# A nanobody against a helical surface of YokI

The binder covered a patch of helices and connecting loops on YokI, a putative ribonuclease from Eubacteriales. The patch combined aromatic and aliphatic side chains with an exposed arginine and several polar groups. All structures and binding outcomes described here were computed, and none was measured.

Target sequence: MPKEYDIVEYGEKAPGFENHHGVMDKWLTENVDEYSSRAADSTSVRLTQDHHAQTKSIFQKWKIENFGFKGKVDWKNISPREIFNLSEQMFDAAGVPQNVRNDYYTELTSYLYKLLDKG

Starting nanobody (VHH): EVQLLESGGGLVQAGDSLRLSCAASGRTSIILEMGWFRQAPGKEREFVAAISKNGGSTYYADSVKGRFTISRDNAKNTVYLQMNSLKPEDTAIYYCAAAIVPGPGYDFGPDEFDYWGQGTQVTVSS

Backbone model:
């Protein structure tokens, strides 16, 4: 049975849930050459619709604080540690348990490594 | 794979400077952070400095701030550690390290790094 906080491939949909890229998809697209935006096999976390909306609110707040109300995010100049801190803030807002976060980062690492094997 | 090769170690006197290099080769495109650790005899490997691949953000252990500078040359896929005002307590084997997905914090544990060089000896005599 699909559950909130399952770590899933982005294309693995379930009714009542939305798949959240824990590290923002756009950042990976801009900073990892082999990564394809919204790839069906990319690593994500299953969230309820309400929790996913809360992560989007956190992103908007972060964007305004760092780049201003009308500013554009300079994705290539955001460090990995900075974007992972944003990931943690979004996870906090969605109530993601620490063990799920640890598993997510491990799966993301495995996924990125797998992309090299296919290249 | 990713291979890391350190160079530039040696024997110097206290107060001297030394520059370490770490050349990365292989499938390096997914490496998001590189850095330096060091290990003195009888001690645990400790963080020295790190630099992000994409933004040039730099991080330093408190014991080396103001004396050491980490930098990178993207064209050569090489990271440097400029060590100024060296002290006998800087004596250690210095290891280059690389991470695919570093941790979200700023603790810089060795377990966050996936690839390691063989090390280069730095000895600072008084």
């Amino acid at each position: 049975m699909p559950k909130e906080y399952d770590i899933v491939e982005y294309g693995e949909k379930a009714p009542g849930f939305e798949n959240h890229h824990g590290v923002m998809d756009k950042w990976l697209t801009e900073n990892v050459d082999e990564y394809s935006s919204r790839a069906a096999d990319s690593t994500s976390v299953r969230l309820t619709q309400d929790h996913h909306a809360q992560t989007k609110s956190i992103f908007q707040k972060w964007k305004i604080e760092n780049f201003g109300f009308k500013g554009k995010v300079d994705w290539k100049n955001i460090s990995p540690r900075e974007i992972f801190n944003l990931s943690e803030q979004m996870f906090d807002a969605a109530g993601v348990p620490q063990n799920v976060r640890n598993d997510y980062y491990t799966e993301l690492t495995s996924y990125l490594y797998k992309l090299l094997d296919k290249g | 794979e990713v291979q890391l090769l350190e160079s530039g170690g040696g024997l110097v006197q206290a107060g001297d400077s030394l520059r370490l290099s770490c050349a990365a080769s292989g499938r390096t495109s997914i490496i998001l952070e590189m850095g330096w650790f060091r290990q003195a005899p009888g001690k645990e490997r400790e963080f020295v400095a790190a630099i992000s691949k994409n933004g040039g953000s730099t991080y330093y252990a408190d014991s080396v701030k103001g004396r050491f500078t980490i930098s990178r040359d993207n064209a050569k896929n090489t990271v440097y550690l400029q060590m100024n005002s060296l002290k006998p307590e800087d004596t250690a084997i210095y290891y280059c390290a690389a991470a695919i997905v570093p941790g979200p914090g700023y603790d810089f544990g060795p377990d966050e790094f996936d690839y390691w060089g063989q090390g280069t000896q730095v000895t600072v005599s008084s």

Residues are numbered sequentially along each chain, without an antibody numbering scheme.

In the starting model, the binder surrounded target Arg81: Glu33 and Glu112 formed salt bridges to it, Tyr106 and Phe108 lay against it, and the backbones of Gly103 and Gly105 hydrogen-bonded to it. In CDR3, Ile100, Val101, Pro102 and Pro104 covered a largely nonpolar area including target Pro80, Phe84 and Leu112. CDR1 reached target Trp27, Tyr113 and Leu116, while CDR2 made hydrogen bonds to target Asn31, Ile78 and Ser79. Each trial was compared with its parent, the best design up to that point.

## 1. Arg27Lys + Pro102Asn + Phe108Trp

Arg27Lys + Pro102Asn + Phe108Trp gave a far poorer predicted binder, with no reliable placement on the target. In the parent, Arg27 had engaged target Leu116 and Asp117, Pro102 had rested on target Pro80 and Phe84, and Phe108 had flanked target Arg81. A polar asparagine may have suited the proline's nonpolar site badly, but the mutations were not separated.

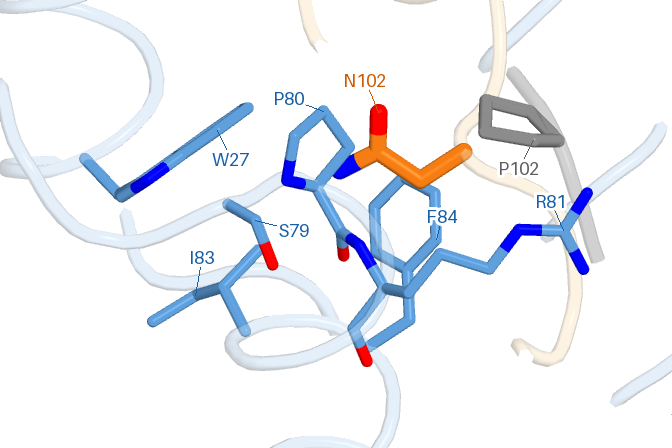
Pro102Asn is shown with the variant laid onto the parent's pose, the old side chain gray, the new one orange, and target residues including Trp27, Pro80 and Phe84 blue. Each close-up shows one of several predicted models, with close polar atoms joined by dashes; the text follows the consensus of the predictions, so the two can differ.

## 2. Leu32Phe + Glu33Trp + Phe108Gln

The combination Leu32Phe + Glu33Trp + Phe108Gln was expected to reduce affinity greatly. No dependable complex emerged. The mutations enlarged a leucine that had fitted against target Trp27 and Pro80, and deprived target Arg81 of both an acidic partner and an aromatic neighbour. Any of these changes could have contributed.

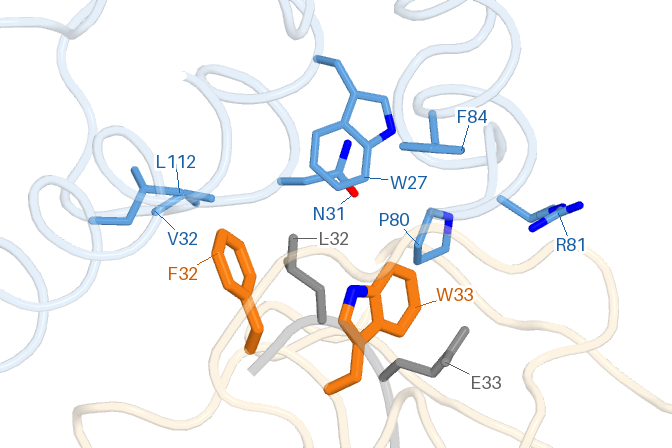
Leu32Phe + Glu33Trp is shown with target Trp27, Asn31, Pro80 and Arg81.

## 3. Tyr106Pro

Tyr106Pro alone produced a much poorer predicted binder, whose position on the target was uncertain. The tyrosine had lain against target Arg81. Proline offers no aromatic face to a cation and also restricts the backbone, so it may have cost both the contact and the shape of CDR3.

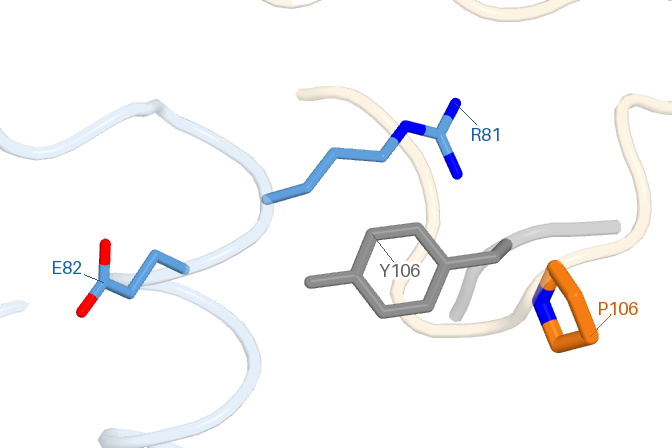
Tyr106Pro is shown beside target Arg81 and Glu82.

## 4. Asn54Ser + Ile100Val + Tyr106Leu

With Asn54Ser + Ile100Val + Tyr106Leu, the nanobody was a poorer predicted binder. Ser54 lost the asparagine's hydrogen bonds to target Asn31 and Ile78 and only grazed target Lys76, while Leu106 scarcely reached target Arg81. Val100 kept target Thr109 but exchanged Leu112 for Tyr113. Binder Tyr115 also gained target Tyr113, whereas binder Val101 left target Leu108 and Thr109. The combined losses apparently outweighed the gains.

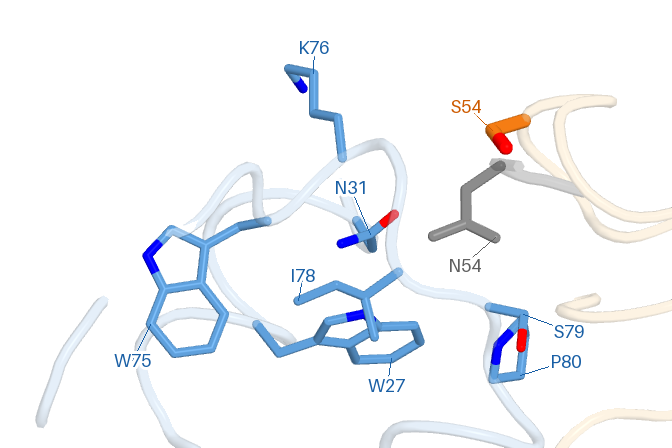
Asn54Ser is shown among target Asn31, Lys76 and Ile78.

## 5. Phe108Tyr

The conservative mutation Phe108Tyr was expected to reduce affinity sharply. Phe108 had packed against target Arg81, and the variant could not be placed with confidence. Since tyrosine differs only by a hydroxyl, the site may have lacked room or a hydrogen-bonding partner for that group, although no contacts were available to confirm this.

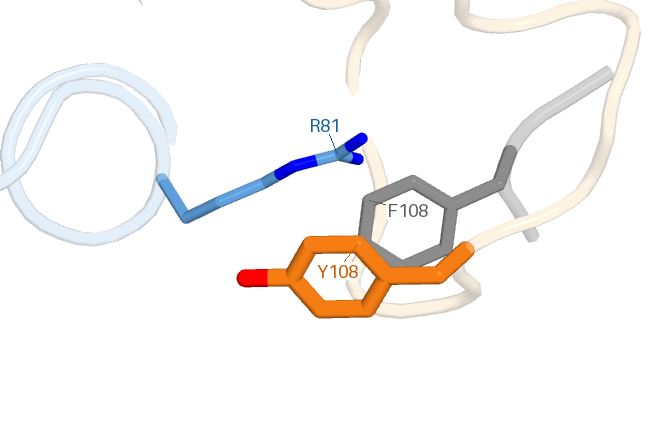
Phe108Tyr is shown next to target Arg81.

## 6. Ser57Asn + Pro104Arg + Tyr106Gln

Ser57Asn + Pro104Arg + Tyr106Gln made a poorer predicted binder. Asn57 settled against target Ser79, but Arg104 kept only target Glu88, giving up the proline's contact with target Phe84. Gln106 hardly met target Arg81, which gained contacts from binder Pro102 and Asp107 but lost packing from binder Glu33. Binder Asn54 also left target Asn31. The result was consistent with a need for the ring at position 106, without isolating it.

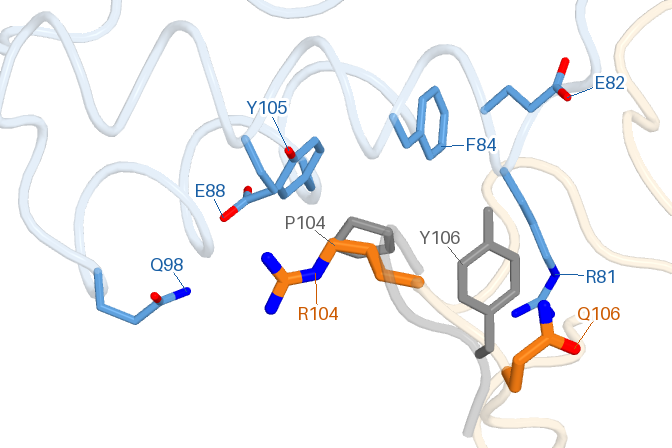
Pro104Arg + Tyr106Gln is shown with target Arg81, Phe84 and Glu88.

## 7. Asn54Ser + Gly103Arg + Gly105Ser

Asn54Ser + Gly103Arg + Gly105Ser was expected to enhance affinity, and this variant replaced the starting design as the parent. The binder shifted on the target. Ser54 hydrogen-bonded to target Asn77 instead of Asn31 and Ile78. The glycines' backbone bonds to target Arg81 disappeared, with Ser105 only brushing that residue and Arg103 bonding to target Tyr113.

In CDR1, Arg27 moved its salt bridge from target Asp117 to Glu34, Ser29 switched from target Glu34 to Asp33, and Leu32 from target Trp27 to Asn31. Replacing flexible glycines may have favored the new arrangement, but the gain belonged to the mutations as a set.

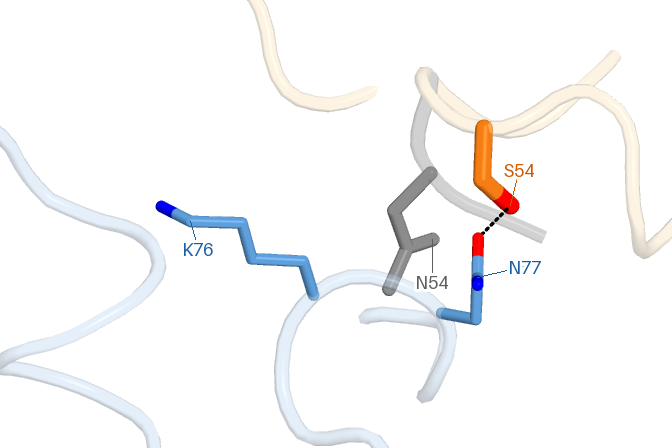
Asn54Ser is shown near target Lys76 and Asn77, with the old binder laid onto the new pose.

## 8. Ala99Leu

Ala99Leu yielded a far better predicted binder and was carried forward. Alanine had made no steady contact, whereas leucine reached target Pro80. Binder Arg103 gained a backbone-to-backbone hydrogen bond with that proline, binder Glu112 regained its salt bridge to target Arg81, and binder Tyr115 met target Lys118. The bridge from binder Arg27 to target Glu34 was lost. The longer nonpolar side chain probably filled a gap and helped seat CDR3.

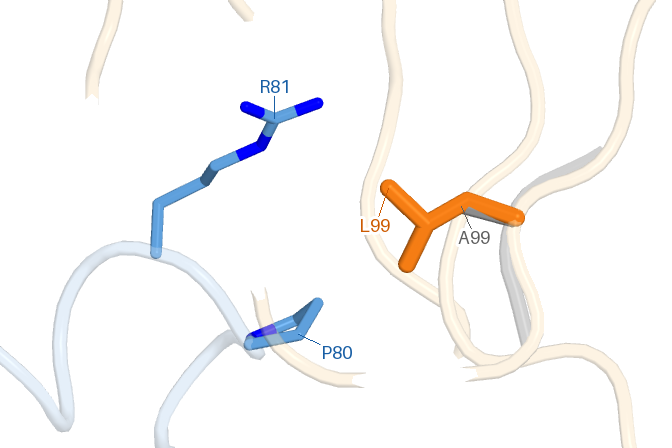
Ala99Leu is shown with target Pro80 and Arg81.

## 9. Ile30Ser

Made on the new parent, Ile30Ser was expected to reduce affinity greatly. Isoleucine had spanned target Asp33 and Leu116, but serine kept only a glancing contact with Asp33. Binder Ser52 and Ile100 lost their packing against target Ser79 and Tyr113, respectively, and the backbone bond to target Pro80 broke. These scattered losses suggested that the isoleucine's nonpolar bulk steadied the wider interface.

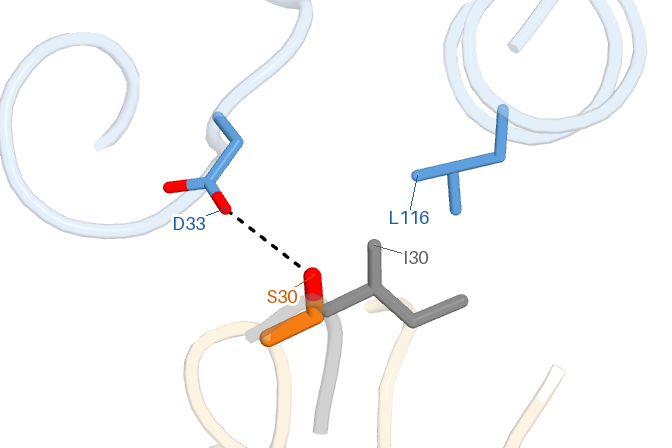
Ile30Ser is shown with target Asp33 and Leu116.

## 10. Ser54Asn

The reversion Ser54Asn left predicted affinity about the same, and the parent kept its serine. Asparagine lost the hydrogen bond to target Asn77 and only skimmed it and Lys76, while binder Tyr59 stopped packing against target Arg81. Neither lost contact appeared essential in this setting.

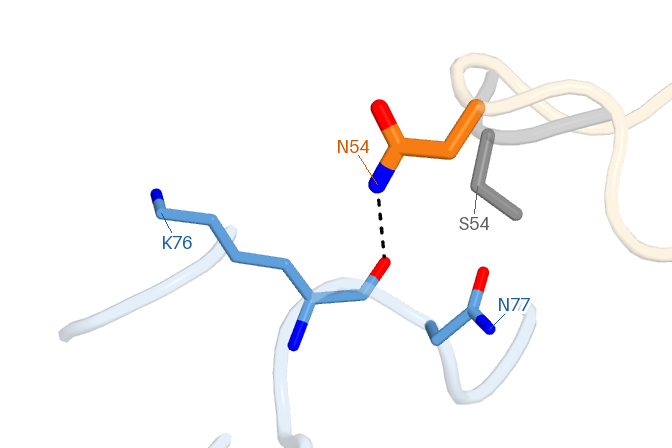
Ser54Asn is shown beside target Lys76 and Asn77.

## 11. Ser54Leu

Ser54Leu gave a predicted binder comparable to the parent and was not adopted. Leucine rested against target Lys76 and Asn77, replacing the serine's hydrogen bond with broader packing. With small, amide and aliphatic side chains faring alike, position 54 seemed tolerant in this pose.

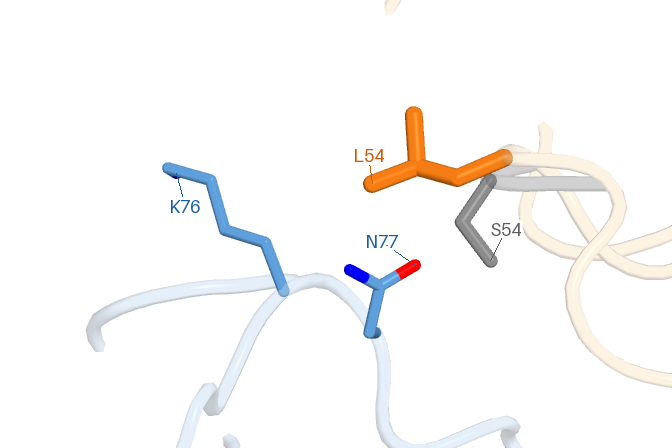
Ser54Leu is shown beside target Lys76 and Asn77.

## 12. Ser29Pro + Tyr59Phe + Arg103Tyr

A far poorer predicted binder resulted from Ser29Pro + Tyr59Phe + Arg103Tyr, and no trustworthy pose was found. The original residues had hydrogen-bonded to target Asp33, Ser79 and Tyr113, respectively, and Arg103 had also engaged target Pro80 and Arg81. Removing their hydroxyl and guanidinium groups plausibly disrupted polar contacts across all three CDRs, though the individual costs remained unknown.

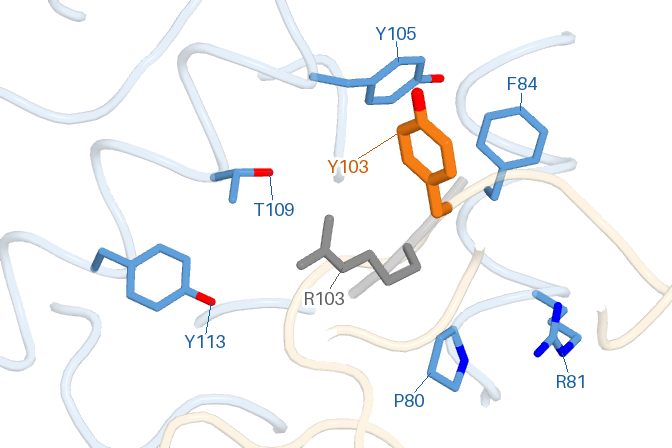
Arg103Tyr is shown among target Pro80, Arg81, Phe84 and Tyr113.

## 13. Asp114Ile

Asp114Ile was expected to reduce affinity. Isoleucine still lay against target Tyr113 but could not reproduce the aspartate's hydrogen bond. Binder Arg103 also lost its bond to that tyrosine, and binder Tyr115 left target Lys118. New contacts from binder Arg27 to target Glu34 and Leu116 did not compensate, suggesting that target Tyr113 needed polar partners as well as nonpolar cover.

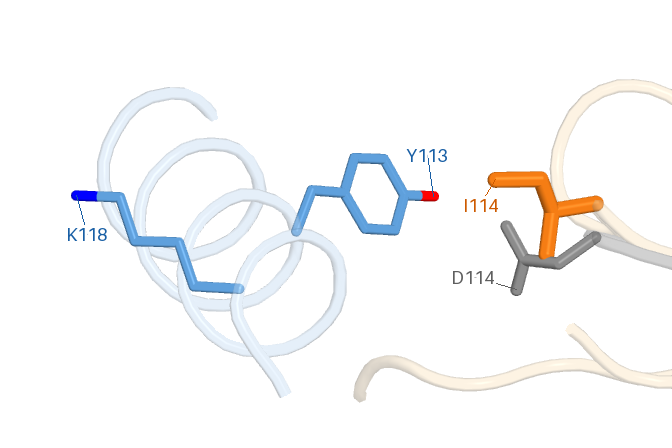
Asp114Ile is shown with target Tyr113 and Lys118.

## 14. Phe113Ile

The binder mutation Phe113Ile gave a much poorer predicted binder. The phenylalanine had made only marginal contact with target Arg81, and isoleucine made no steady contact, so direct packing explained little. However, binder Arg103 lost its bond to target Pro80 and traded packing on target Arg81 for Tyr113. Binder Glu112 lost its salt bridge, although binder Arg27 regained target Glu34. The phenylalanine probably supported CDR3 from within.

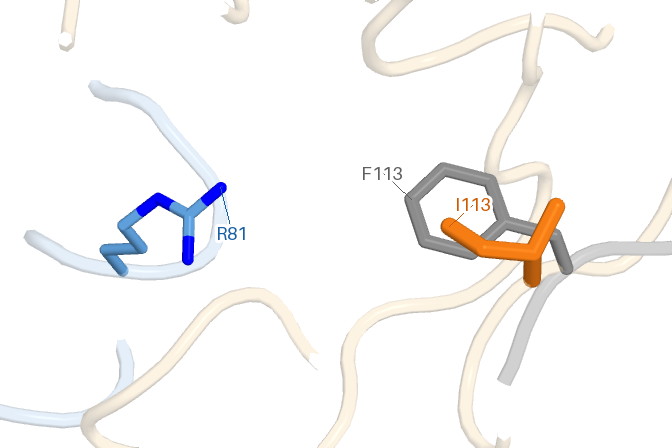
Binder Phe113Ile is shown near target Arg81.

## 15. Arg27Ser + Phe108Lys + Asp114Glu

Together, Arg27Ser + Phe108Lys + Asp114Glu were expected to reduce affinity severely, and the binding geometry was left unresolved. In the parent, Arg27 had bonded to the backbone of target Leu116, and Asp114 to target Tyr113. Replacing Phe108 with lysine would have put a positive charge beside target Arg81, a plausible liability that this trial did not isolate.

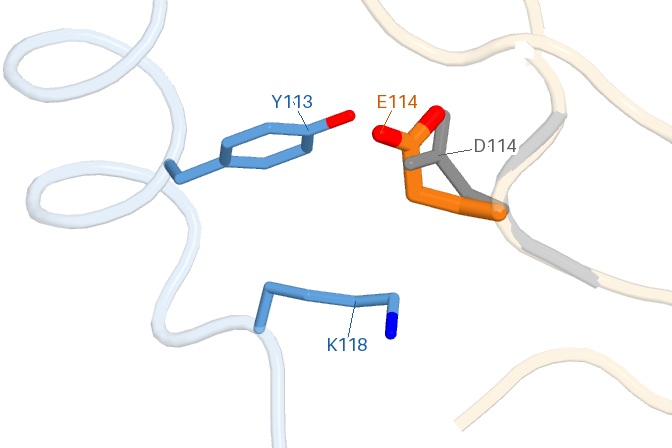
Asp114Glu is shown with target Tyr113 and Lys118, the variant laid onto the parent's pose.

## 16. Leu32Glu

Leu32Glu made the nanobody a far poorer predicted binder. Glutamate kept the leucine's contact with target Pro80 but lost target Asn31, while binder Arg27 regained its salt bridge to target Glu34. The likely penalty was stripping water from a carboxylate beside a nonpolar surface.

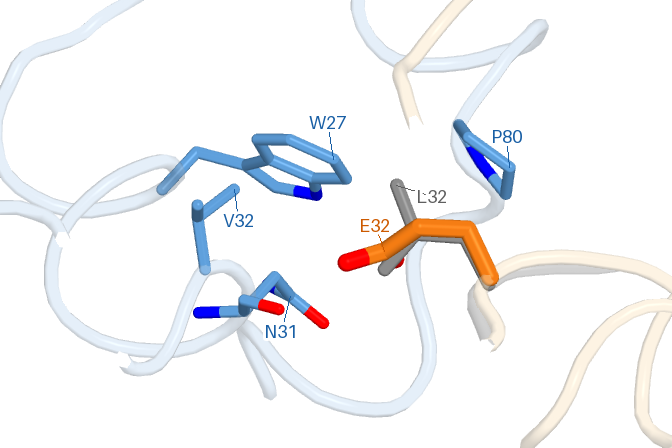
Leu32Glu is shown among target Trp27, Asn31 and Pro80.

## The final design

The best design came from trial 8 and carried Asn54Ser + Ala99Leu + Gly103Arg + Gly105Ser. It was a far better predicted binder than the starting nanobody, with a confidently modelled interface.

Final sequence: EVQLLESGGGLVQAGDSLRLSCAASGRTSIILEMGWFRQAPGKEREFVAAISKSGGSTYYADSVKGRFTISRDNAKNTVYLQMNSLKPEDTAIYYCAALIVPRPSYDFGPDEFDYWGQGTQVTVSS

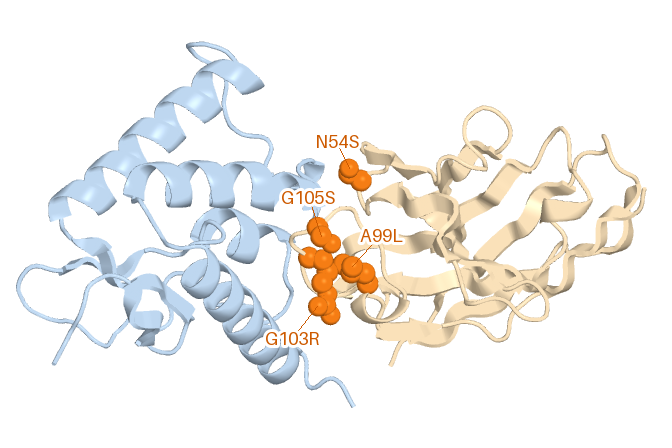
The whole final complex is shown with the target pale blue, the binder pale orange, and the side chains that differ from the start as orange spheres.

## What the target wanted from a binder

The predictions favored nonpolar cover for target Pro80 and its surroundings. Binder Leu32 and Leu99 met the proline, with Ala99Leu the clearest individual gain. Binder Ile30, Ile100, Val101, Pro102 and Pro104 extended the cover over target Phe84, Leu112, Tyr113 and Leu116.

Around target Arg81, they favored acids at binder positions 33 and 112, tyrosine at 106 and specifically phenylalanine at 108, with binder Phe113 as a probable internal support. Target Tyr113 was best served by hydrogen bonds from binder Arg103 and Asp114. Binder position 54 accepted serine, asparagine or leucine.

The models disfavored a negative charge at binder position 32, a small polar residue at 30, proline at 106, an added hydroxyl at 108, and isoleucine at 113 or 114. An extra salt bridge was no guide by itself: the one from binder Arg27 to target Glu34 appeared in both better and poorer predicted binders.